# Designing a minibinder against LecE

The target is LecE, from Alcaligenaceae.

Target sequence: MDRGEAWPLFGHFTGVVANMAQALDRERLALAQALGFTLPTLAQHYSRSYHVPLGPLEDIARAIDARGAGPLGPARLAHRYVLEDVPFGLVFQERLARLLGVDCPLLSACITLLEAVYAESFRDRNYLLAELLPEGMSAEALLAACRSACAAS

Starting binder sequence: SPSPATFLLANLAYNLGIEPPGADDDDDDSEFGEFWREFQRHIDDDDADVSPNLFAYRELERYLEEARR

Predicted starting complex, target first:
Amino acid sequence: MDRGEAWPLFGHFTGVVANMAQALDRERLALAQALGFTLPTLAQHYSRSYHVPLGPLEDIARAIDARGAGPLGPARLAHRYVLEDVPFGLVFQERLARLLGVDCPLLSACITLLEAVYAESFRDRNYLLAELLPEGMSAEALLAACRSACAAS
Amino acid sequence: SPSPATFLLANLAYNLGIEPPGADDDDDDSEFGEFWREFQRHIDDDDADVSPNLFAYRELERYLEEARR
């Protein structure tokens, strides 16, 4: 699994799981769009990367598996990566969404569910969140910071 | 040491699957270009002992400690 693999539900795409994965993907795309980026959908990404026909995620996952590319497993659900990627990846994304005014209820639900599953406050573990995304930071200030990092010297 | 803006852009690019400008340019001498290449090496390192998200946060923590002297 490549960049953005903080979304651990993409490993097994049965019909119900695929519906959830697509809904989470729409939140990711909306967040990226608020930052000015139009990204391919998860389906488009996998179709392109594995050279399978574009279609429902369940069909794409089945086609990839049939070609012997291996299971689309949740490799990043290992206990160690959950302890690191939920607080420092997903919680960061939740704060970013709130700052940008992007509605990401499934992302928040996933964090809350994982906190219950692991009996852990992942939201409290991101001890540097305030340094990266200060409470009073405006969406305009965030976008300006991103542009300054991209600027040619 | 990279600025907080560099860490911010790198984190959001990684977590959202965004390709930052100039990502393929090995000769990009900008602060962001240099950090992004180091970050990519970590992402590709099968022997890494921490996830890419935690790696980035440790770099930010080191920057903040250096800035405080």
């Amino acid at each position: 699994m490549d960049r953005g693999e903080a979304w651990p539900l993409f490993g097994h795409f049965t019909g119900v799981v695929a519906n959830m994965a697509q809904a989470l993907d729409r939140e990711r795309l909306a967040l990226a769009q608020a930052l000015g980026f139009t990204l391919p959908t998860l389906a488009q990404h996998y179709s392109r990367s594995y050279h399978v026909p574009l279609g429902p995620l369940e069909d794409i996952a089945r086609a990839i598996d049939a070609r012997g590319a291996g299971p689309l497993g949740p490799a990043r659900l290992a206990h160690r990566y959950v302890l690191e990627d939920v607080p420092f990846g997903l919680v960061f994304q939740e704060r970013l969404a709130r700052l940008l005014g992007v509605d990401c209820p499934l992302l928040s639900a996933c964090i809350t569910l994982l906190e219950a599953v692991y009996a852990e406050s992942f939201r409290d573990r991101n001890y540097l969140l305030a340094e990266l995304l200060p409470e009073g930071m405006s969406a305009e200030a965030l976008l300006a910071a991103c542009r300054s990092a991209c600027a040619a010297s | 040491s990279p600025s907080p803006a560099t860490f911010l852009l790198a984190n959001l690019a990684y977590n959202l699957g965004i390709e930052p400008p100039g990502a393929d340019d090995d000769d990009d001498d900008s602060e962001f270009g240099e950090f992004w290449r180091e970050f990519q090496r970590h992402i590709d390192d099968d022997d890494a002992d921490v996830s890419p998200n935690l790696f980035a946060y440790r770099e930010l923590e080191r920057y903040l400690e250096e800035a405080r002297r």

All structures and binding outcomes here are computed predictions, with no measurements behind them.

## Design 1: R68K

The R68K mutant looks like a wash for predicted binding. Binder Arg68, at the end of helix 3, only grazes target Glu131, and lysine keeps the charge but makes no lasting contact. The starting design stays.

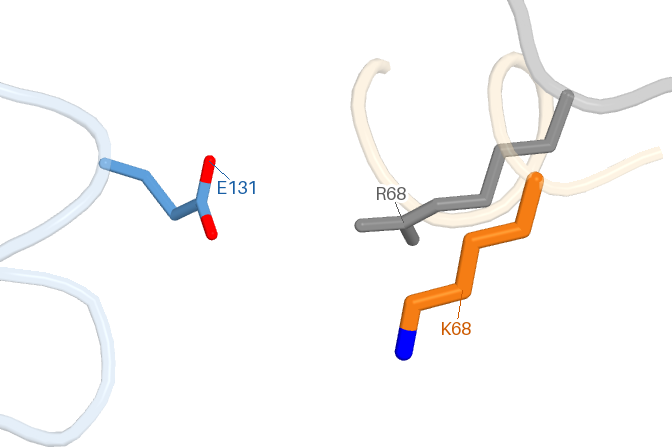
R68K near target Glu131, with the old side chain gray, the new one orange and target residues blue. These views use one predicted model apiece and draw its polar contacts as dashes; the text goes by what most predictions agree on, which may be fewer bonds.

## Design 2: L8P, E19L, N53G, E61Q

Together, L8P, E19L, N53G and E61Q are predicted to make binding far worse, and are dropped. No reliable pose emerges. Previously, binder Leu8 lay against a hydrophobic patch including target Phe92 and Leu132, while binder Asn53 and Glu61 hydrogen-bonded to target Asp85 and Tyr127, respectively. Binder Glu19 had no stable partner. Proline can break helix 1 and glycine removes a bonding side chain, but neither can be singled out.

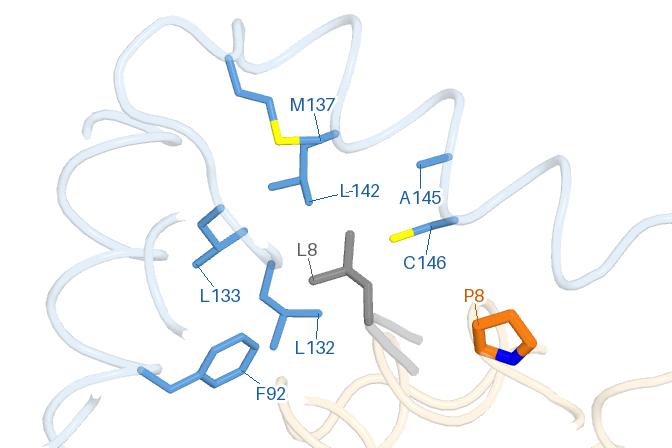
L8P laid onto the earlier pose, near target Phe92, Leu132, Leu133 and Leu142.

## Design 3: A5W

Once A5W is in the sequence, expected affinity is lower. Binder Ala5 in helix 1 rests against target Ala145, whereas the tryptophan variant cannot be placed with confidence. A large ring probably does not fit where two methyl groups meet. Alanine stays.

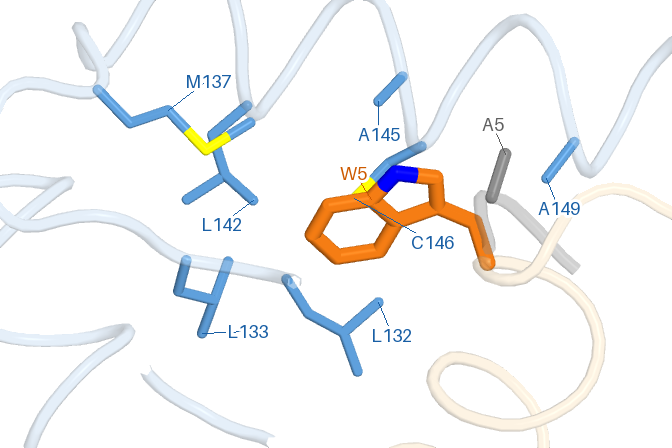
A5W near target Leu142, Ala145, Cys146 and Ala149.

## Design 4: E31D

The modelled outcome of E31D is an improvement. This replacement shortens an acidic side chain in binder helix 2. Neither version touches the target consistently, so the contacts do not explain the gain. E31D is carried forward.

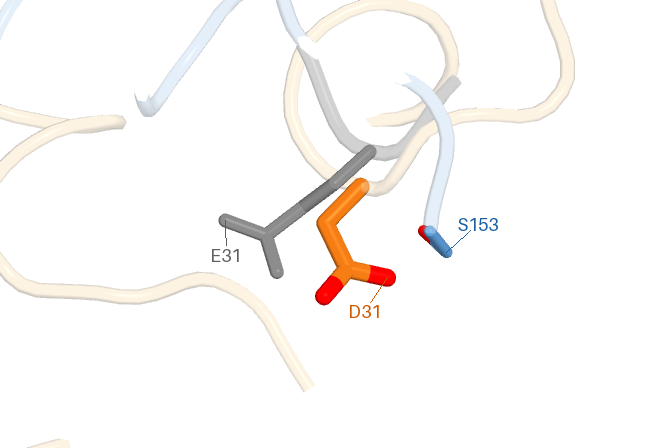
E31D near target Ser153.

## Design 5: D44H

With D44H, predicted affinity remains about that of the best design so far. Neither aspartate nor histidine at this helix 2 position has a lasting target contact, so the lost charge seems to matter little. The replacement is not kept.

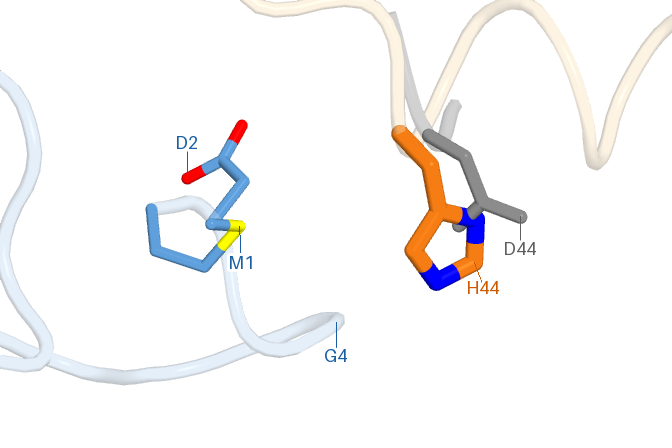
D44H near target Met1, Asp2 and Gly4.

## Design 6: N11L

The N11L mutant looks like an improvement in predicted binding, and is kept. In helix 1, binder Asn11 touches target Phe92, while leucine reaches both Phe92 and Leu132. A nonpolar side chain probably suits these oily neighbours better than an amide does. Hydrogen bonds also appear elsewhere, from binder Asn15 to target Gln93 and from binder Tyr57 to the backbone of target Phe88.

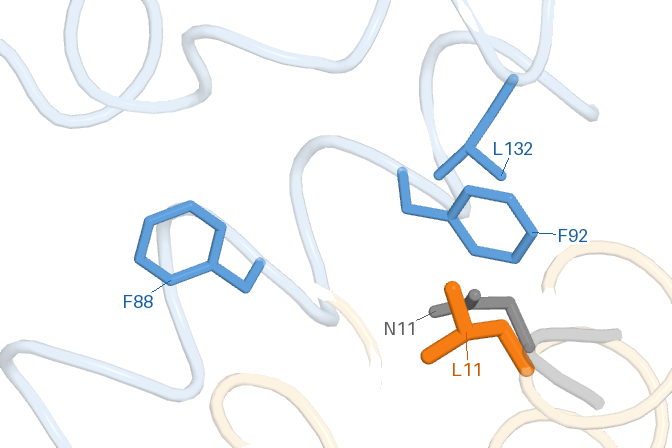
N11L beside target Phe88, Phe92 and Leu132.

## Design 7: N15Q

N15Q is predicted to make little difference to binding. Like binder Asn15, glutamine hydrogen-bonds to target Gln93. Its longer reach from helix 1 adds a bond to the backbone of target Phe88 and packing against Gly89 and Phe92. The cost of ordering a more flexible side chain may offset these additions. Asparagine stays.

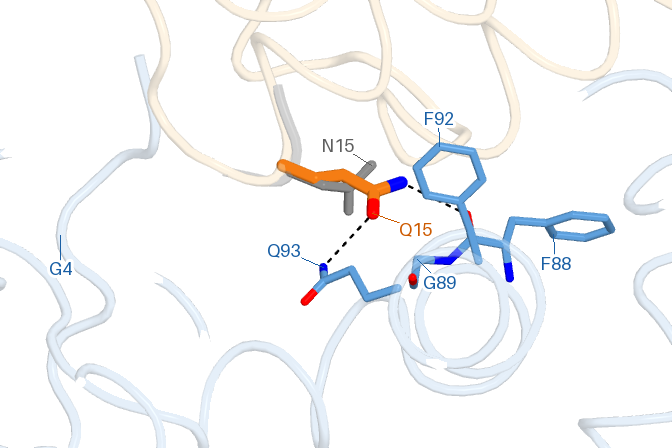
N15Q beside target Phe88, Gly89, Phe92 and Gln93.

## Design 8: A48V, Y57P, L60D, E61R

Once A48V, Y57P, L60D and E61R are in place, expected affinity is far lower, and none is kept. The new pose is uncertain. Before, the backbone of binder loop residue Ala48 bonded to target Arg80 and Tyr81. In helix 3, binder Tyr57 and Leu60 covered target Leu128 and Leu132, and binder Glu61 bonded to target Tyr127. A proline within the helix, a charge against leucines and a charge reversal are all plausible causes.

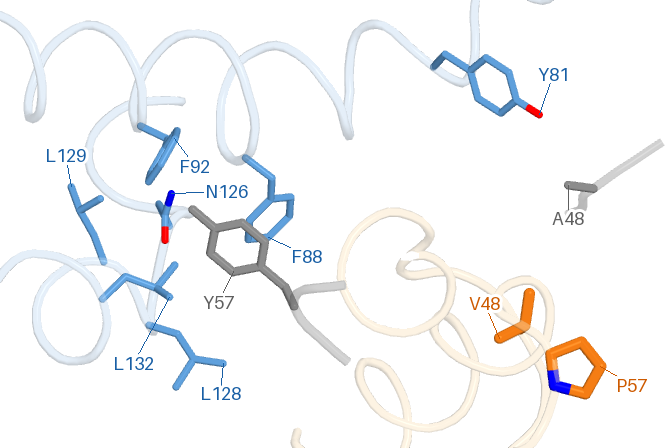
Y57P and A48V laid onto the earlier pose, near target Tyr81, Phe88, Asn126 and Leu128.

## Design 9: Y57H, L60F

The computed result of Y57H with L60F is better engagement of the target, and both are carried forward. Binder His57 gives up tyrosine's bond to the backbone of target Phe88, but preserves the hydrogen bond to Asn126 and the packing against Phe88, Leu128 and Leu132. Binder Phe60 lies against target Glu131 and Leu132, where leucine met Leu128 and Leu132. A smaller ring may complement a larger neighbour one helical turn away, though their contributions cannot be separated.

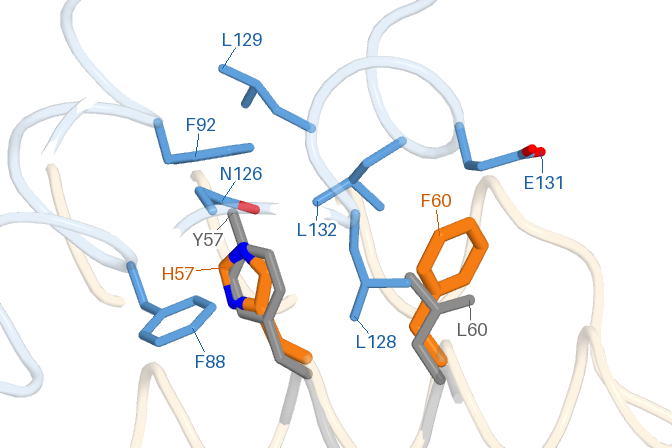
Y57H and L60F beside target Phe88, Asn126, Leu128, Glu131 and Leu132.

## Design 10: L8S, I43L

With L8S and I43L, predicted affinity is about level with the best design so far. Binder Ser8 trades leucine's packing against target Phe92, Leu133 and Leu142 for a hydrogen bond to the Leu132 backbone. Binder position 43 in helix 2 remains without a stable contact, while binder Ser30 and Phe32 now meet target Cys150. The new contacts may compensate for the lost ones. Neither replacement is kept.

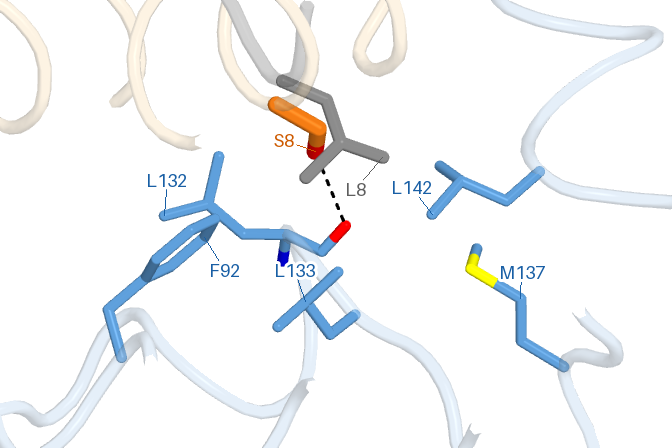
L8S near target Phe92, Leu132, Leu133 and Leu142.

## Design 11: E61A

The E61A mutant looks like a large step backward in the prediction, and is dropped. Binder Glu61 hydrogen-bonds to target Tyr127 and lies against Tyr127 and Leu128, whereas alanine cannot make that bond and only brushes the surface. Other contacts rearrange: binder Leu11 loses target Leu132, and binder Glu65 comes near the like-charged target Glu131. This single replacement suggests that the glutamate helps hold helix 3 in position.

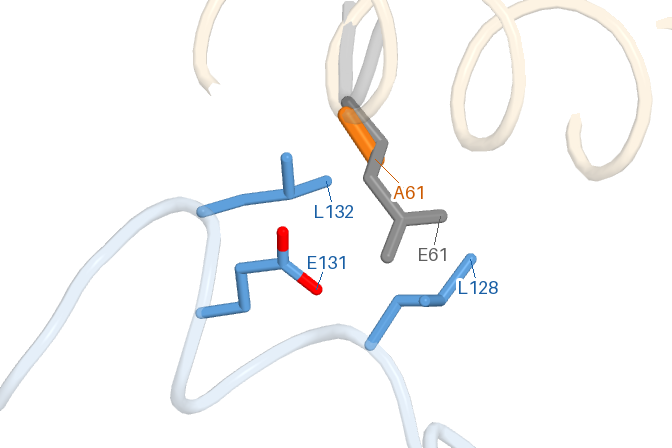
E61A near target Leu128, Glu131 and Leu132, with the old binder laid onto the new pose.

## Design 12: D31L, H57K

D31L and H57K are predicted to weaken binding greatly, and are discarded. Binder Lys57 still touches target Phe88 and Leu128, but lacks histidine's bond to Asn126 and its contact with Leu132. Binder Leu31 gains a backbone-to-backbone bond with target Ala152, while binder Asn15 loses its bond to target Gln93. A flexible, charged chain may be a poor substitute for a ring at position 57, although D31L could share the blame.

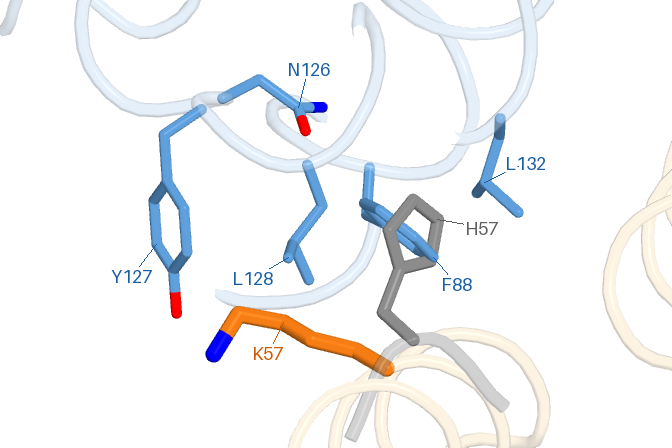
H57K beside target Phe88, Asn126, Leu128 and Leu132.

## Design 13: L11I, Y14V, I18V, I43T

Once L11I, Y14V, I18V and I43T are introduced, computed affinity is much lower, and none is kept. Binder Ile11 still meets target Phe92 and Leu132, binder Val18 still meets target Phe37 and Leu39, and binder positions 14 and 43 have no lasting contacts before or after. The contacts therefore do not explain the loss. All the new residues are beta-branched, and those at 11, 14 and 43 may destabilize their helices.

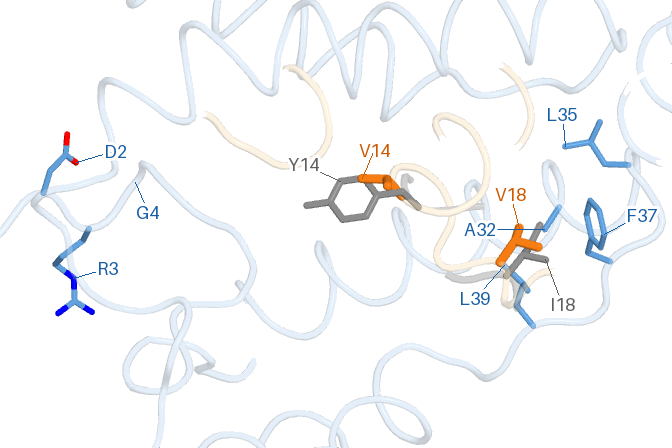
I18V and Y14V near target Arg3, Leu35, Phe37 and Leu39.

## Design 14: I18K, A48L, D49E, F60W

The modelled outcome of I18K, A48L, D49E and F60W is a large loss, so all are dropped. Binder Lys18 brings a charge to the hydrophobic target pair Phe37 and Leu39. Binder Leu48 loses alanine's backbone bond to target Arg80, and binder position 49 remains marginal. Binder Trp60 shifts from target Glu131 toward Phe92 and Leu133. The hydrogen bonds of binder Asn15 and Glu61 also disappear, suggesting a disturbance across the interface.

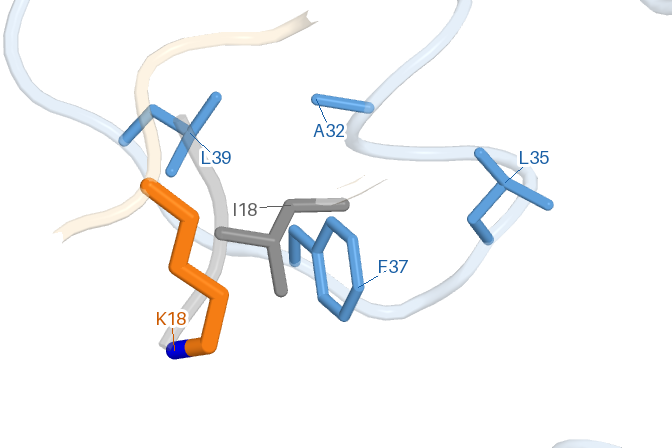
I18K beside target Ala32, Leu35, Phe37 and Leu39.

## Design 15: D26E

With D26E, predicted affinity is essentially retained. This binder loop position keeps its charge and has no persistent target contact at either length. Aspartate stays.

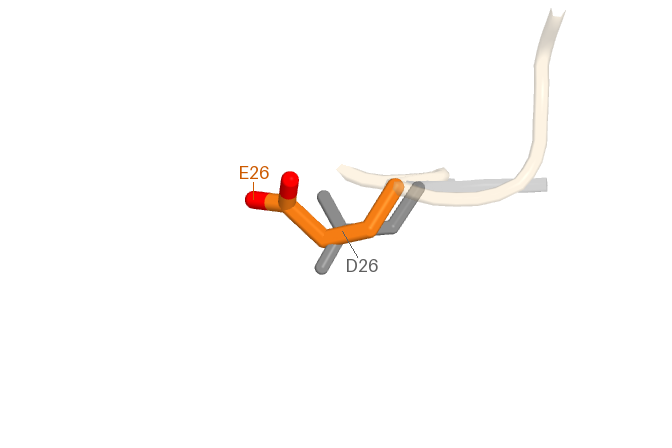
D26E, with no target residue close enough to be drawn.

## Design 16: L11E, N15H

The mutant carrying L11E and N15H looks like a major setback for predicted binding, and is discarded. It has no dependable pose. Glutamate would put a charge where binder Leu11 met target Phe92 and Leu132, and histidine may not reproduce the bond from binder Asn15 to target Gln93. Either could unseat helix 1.

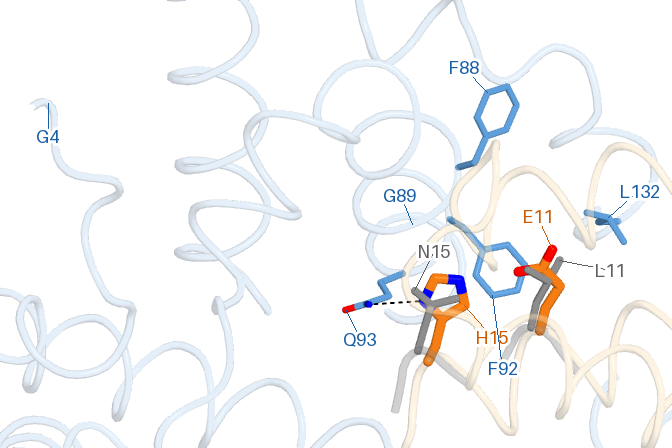
N15H and L11E near target Phe88, Phe92, Gln93 and Leu132.

## Design 17: G17S, F32M

G17S and F32M make predicted binding worse, and neither is kept. Binder Gly17 grazes target Leu39, and serine also grazes Arg28. Binder Phe32 lightly touches target Ala149, a contact methionine loses. Such faint contacts explain little, though glycine may allow a turn after helix 1 that serine strains.

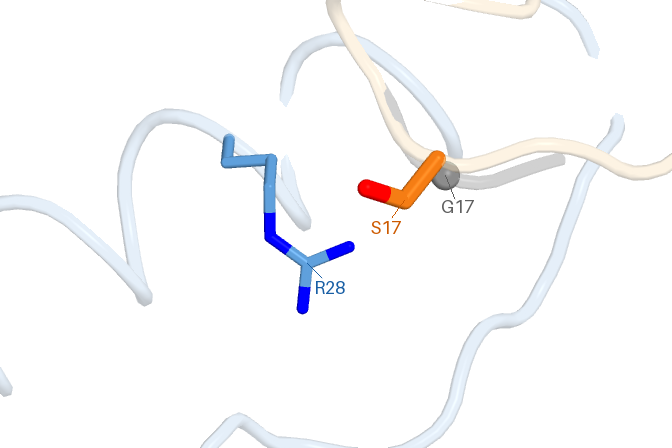
G17S near target Arg28.

## Design 18: L8Q, A13V, I18L, E34V

Once L8Q, A13V, I18L and E34V are in the sequence, expected affinity is higher, and all are carried forward. Binder Gln8 gives up target Phe92 and Leu133 but hydrogen-bonds to the Leu132 backbone, as serine did, while still reaching Leu142. Binder Leu18 keeps the contacts with target Phe37 and Leu39, and binder positions 13 and 34 still have no stable partners. Elsewhere, binder Ser30 meets target Cys150, and binder Phe32 gains packing and a backbone bond with target Ala149. No single replacement can claim the gain.

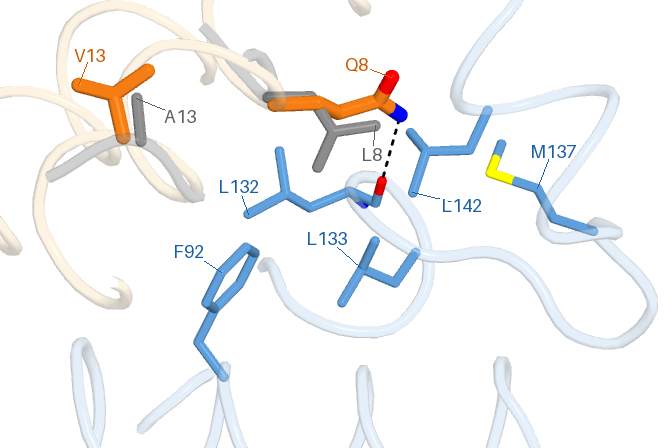
L8Q and A13V, with target Phe92, Leu132, Leu133 and Leu142.

## Design 19: D24L

With D24L, computed affinity roughly matches the best design so far. Neither residue in this binder loop engages the target steadily, so the added hydrophobic surface apparently finds no use. The replacement is not kept.

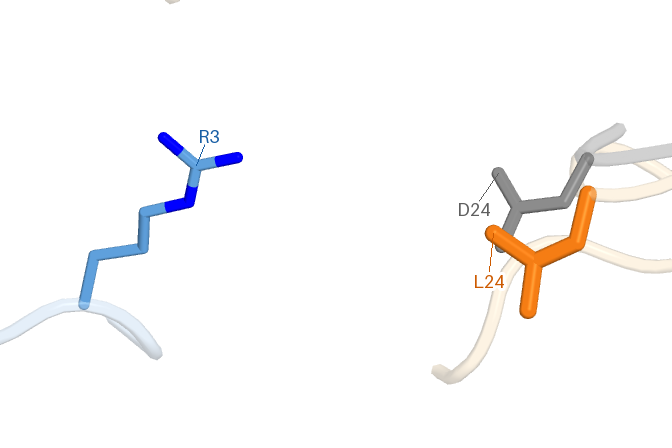
D24L near target Arg3.

## The final design

Design 18 is the overall best, with far better predicted binding than the start. It carries L8Q, N11L, A13V, I18L, E31D, E34V, Y57H and L60F.

Final sequence: SPSPATFQLALLVYNLGLEPPGADDDDDDSDFGVFWREFQRHIDDDDADVSPNLFAHREFERYLEEARR

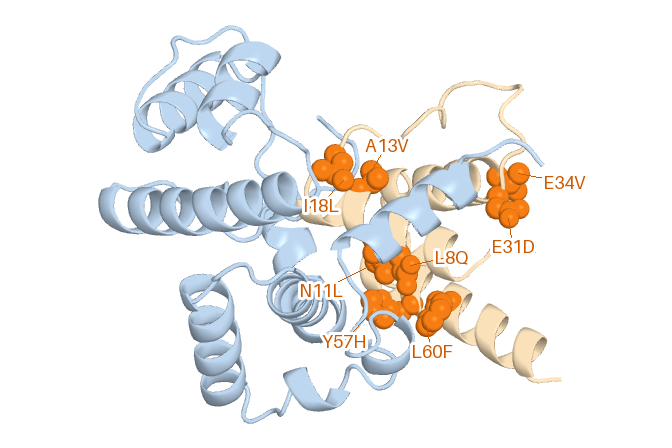
The final complex, with the target pale blue, the binder pale orange and the side chains that differ from the start as orange spheres.

## What LecE wants from a binder

The predictions favor a binder whose helices 1 and 3 cover the hydrophobic surface around target Phe88, Phe92, Leu128 and Leu132, with hydrogen bonds alongside.

In binder helix 1, they favor a small residue at 5, leucine at 11 and an amide at 15 for target Gln93. Position 8 accepts leucine or a neutral polar residue that bonds to the target backbone. In the following loop, leucine or isoleucine at 18 suits target Phe37 and Leu39. Binder Leu9, Leu12 and Leu16 add packing, though alternatives are untested.

In binder helix 3, the clearest preference is glutamate at 61, bonded to target Tyr127. Binder His57, a ring that also bonds to target Asn126, is favored together with binder Phe60. Binder Ser51 and Asn53 supply hydrogen bonds to target Asp85, and the binder backbone at 31 and 32 pairs with target Ala149.

The predictions disfavor tryptophan at binder position 5 and alanine at 61, each tested alone. Combined replacements also argue, less directly, against prolines in the interface helices, several new beta-branched residues in helices at once, and charged side chains at binder positions 11, 18, 57 and 60.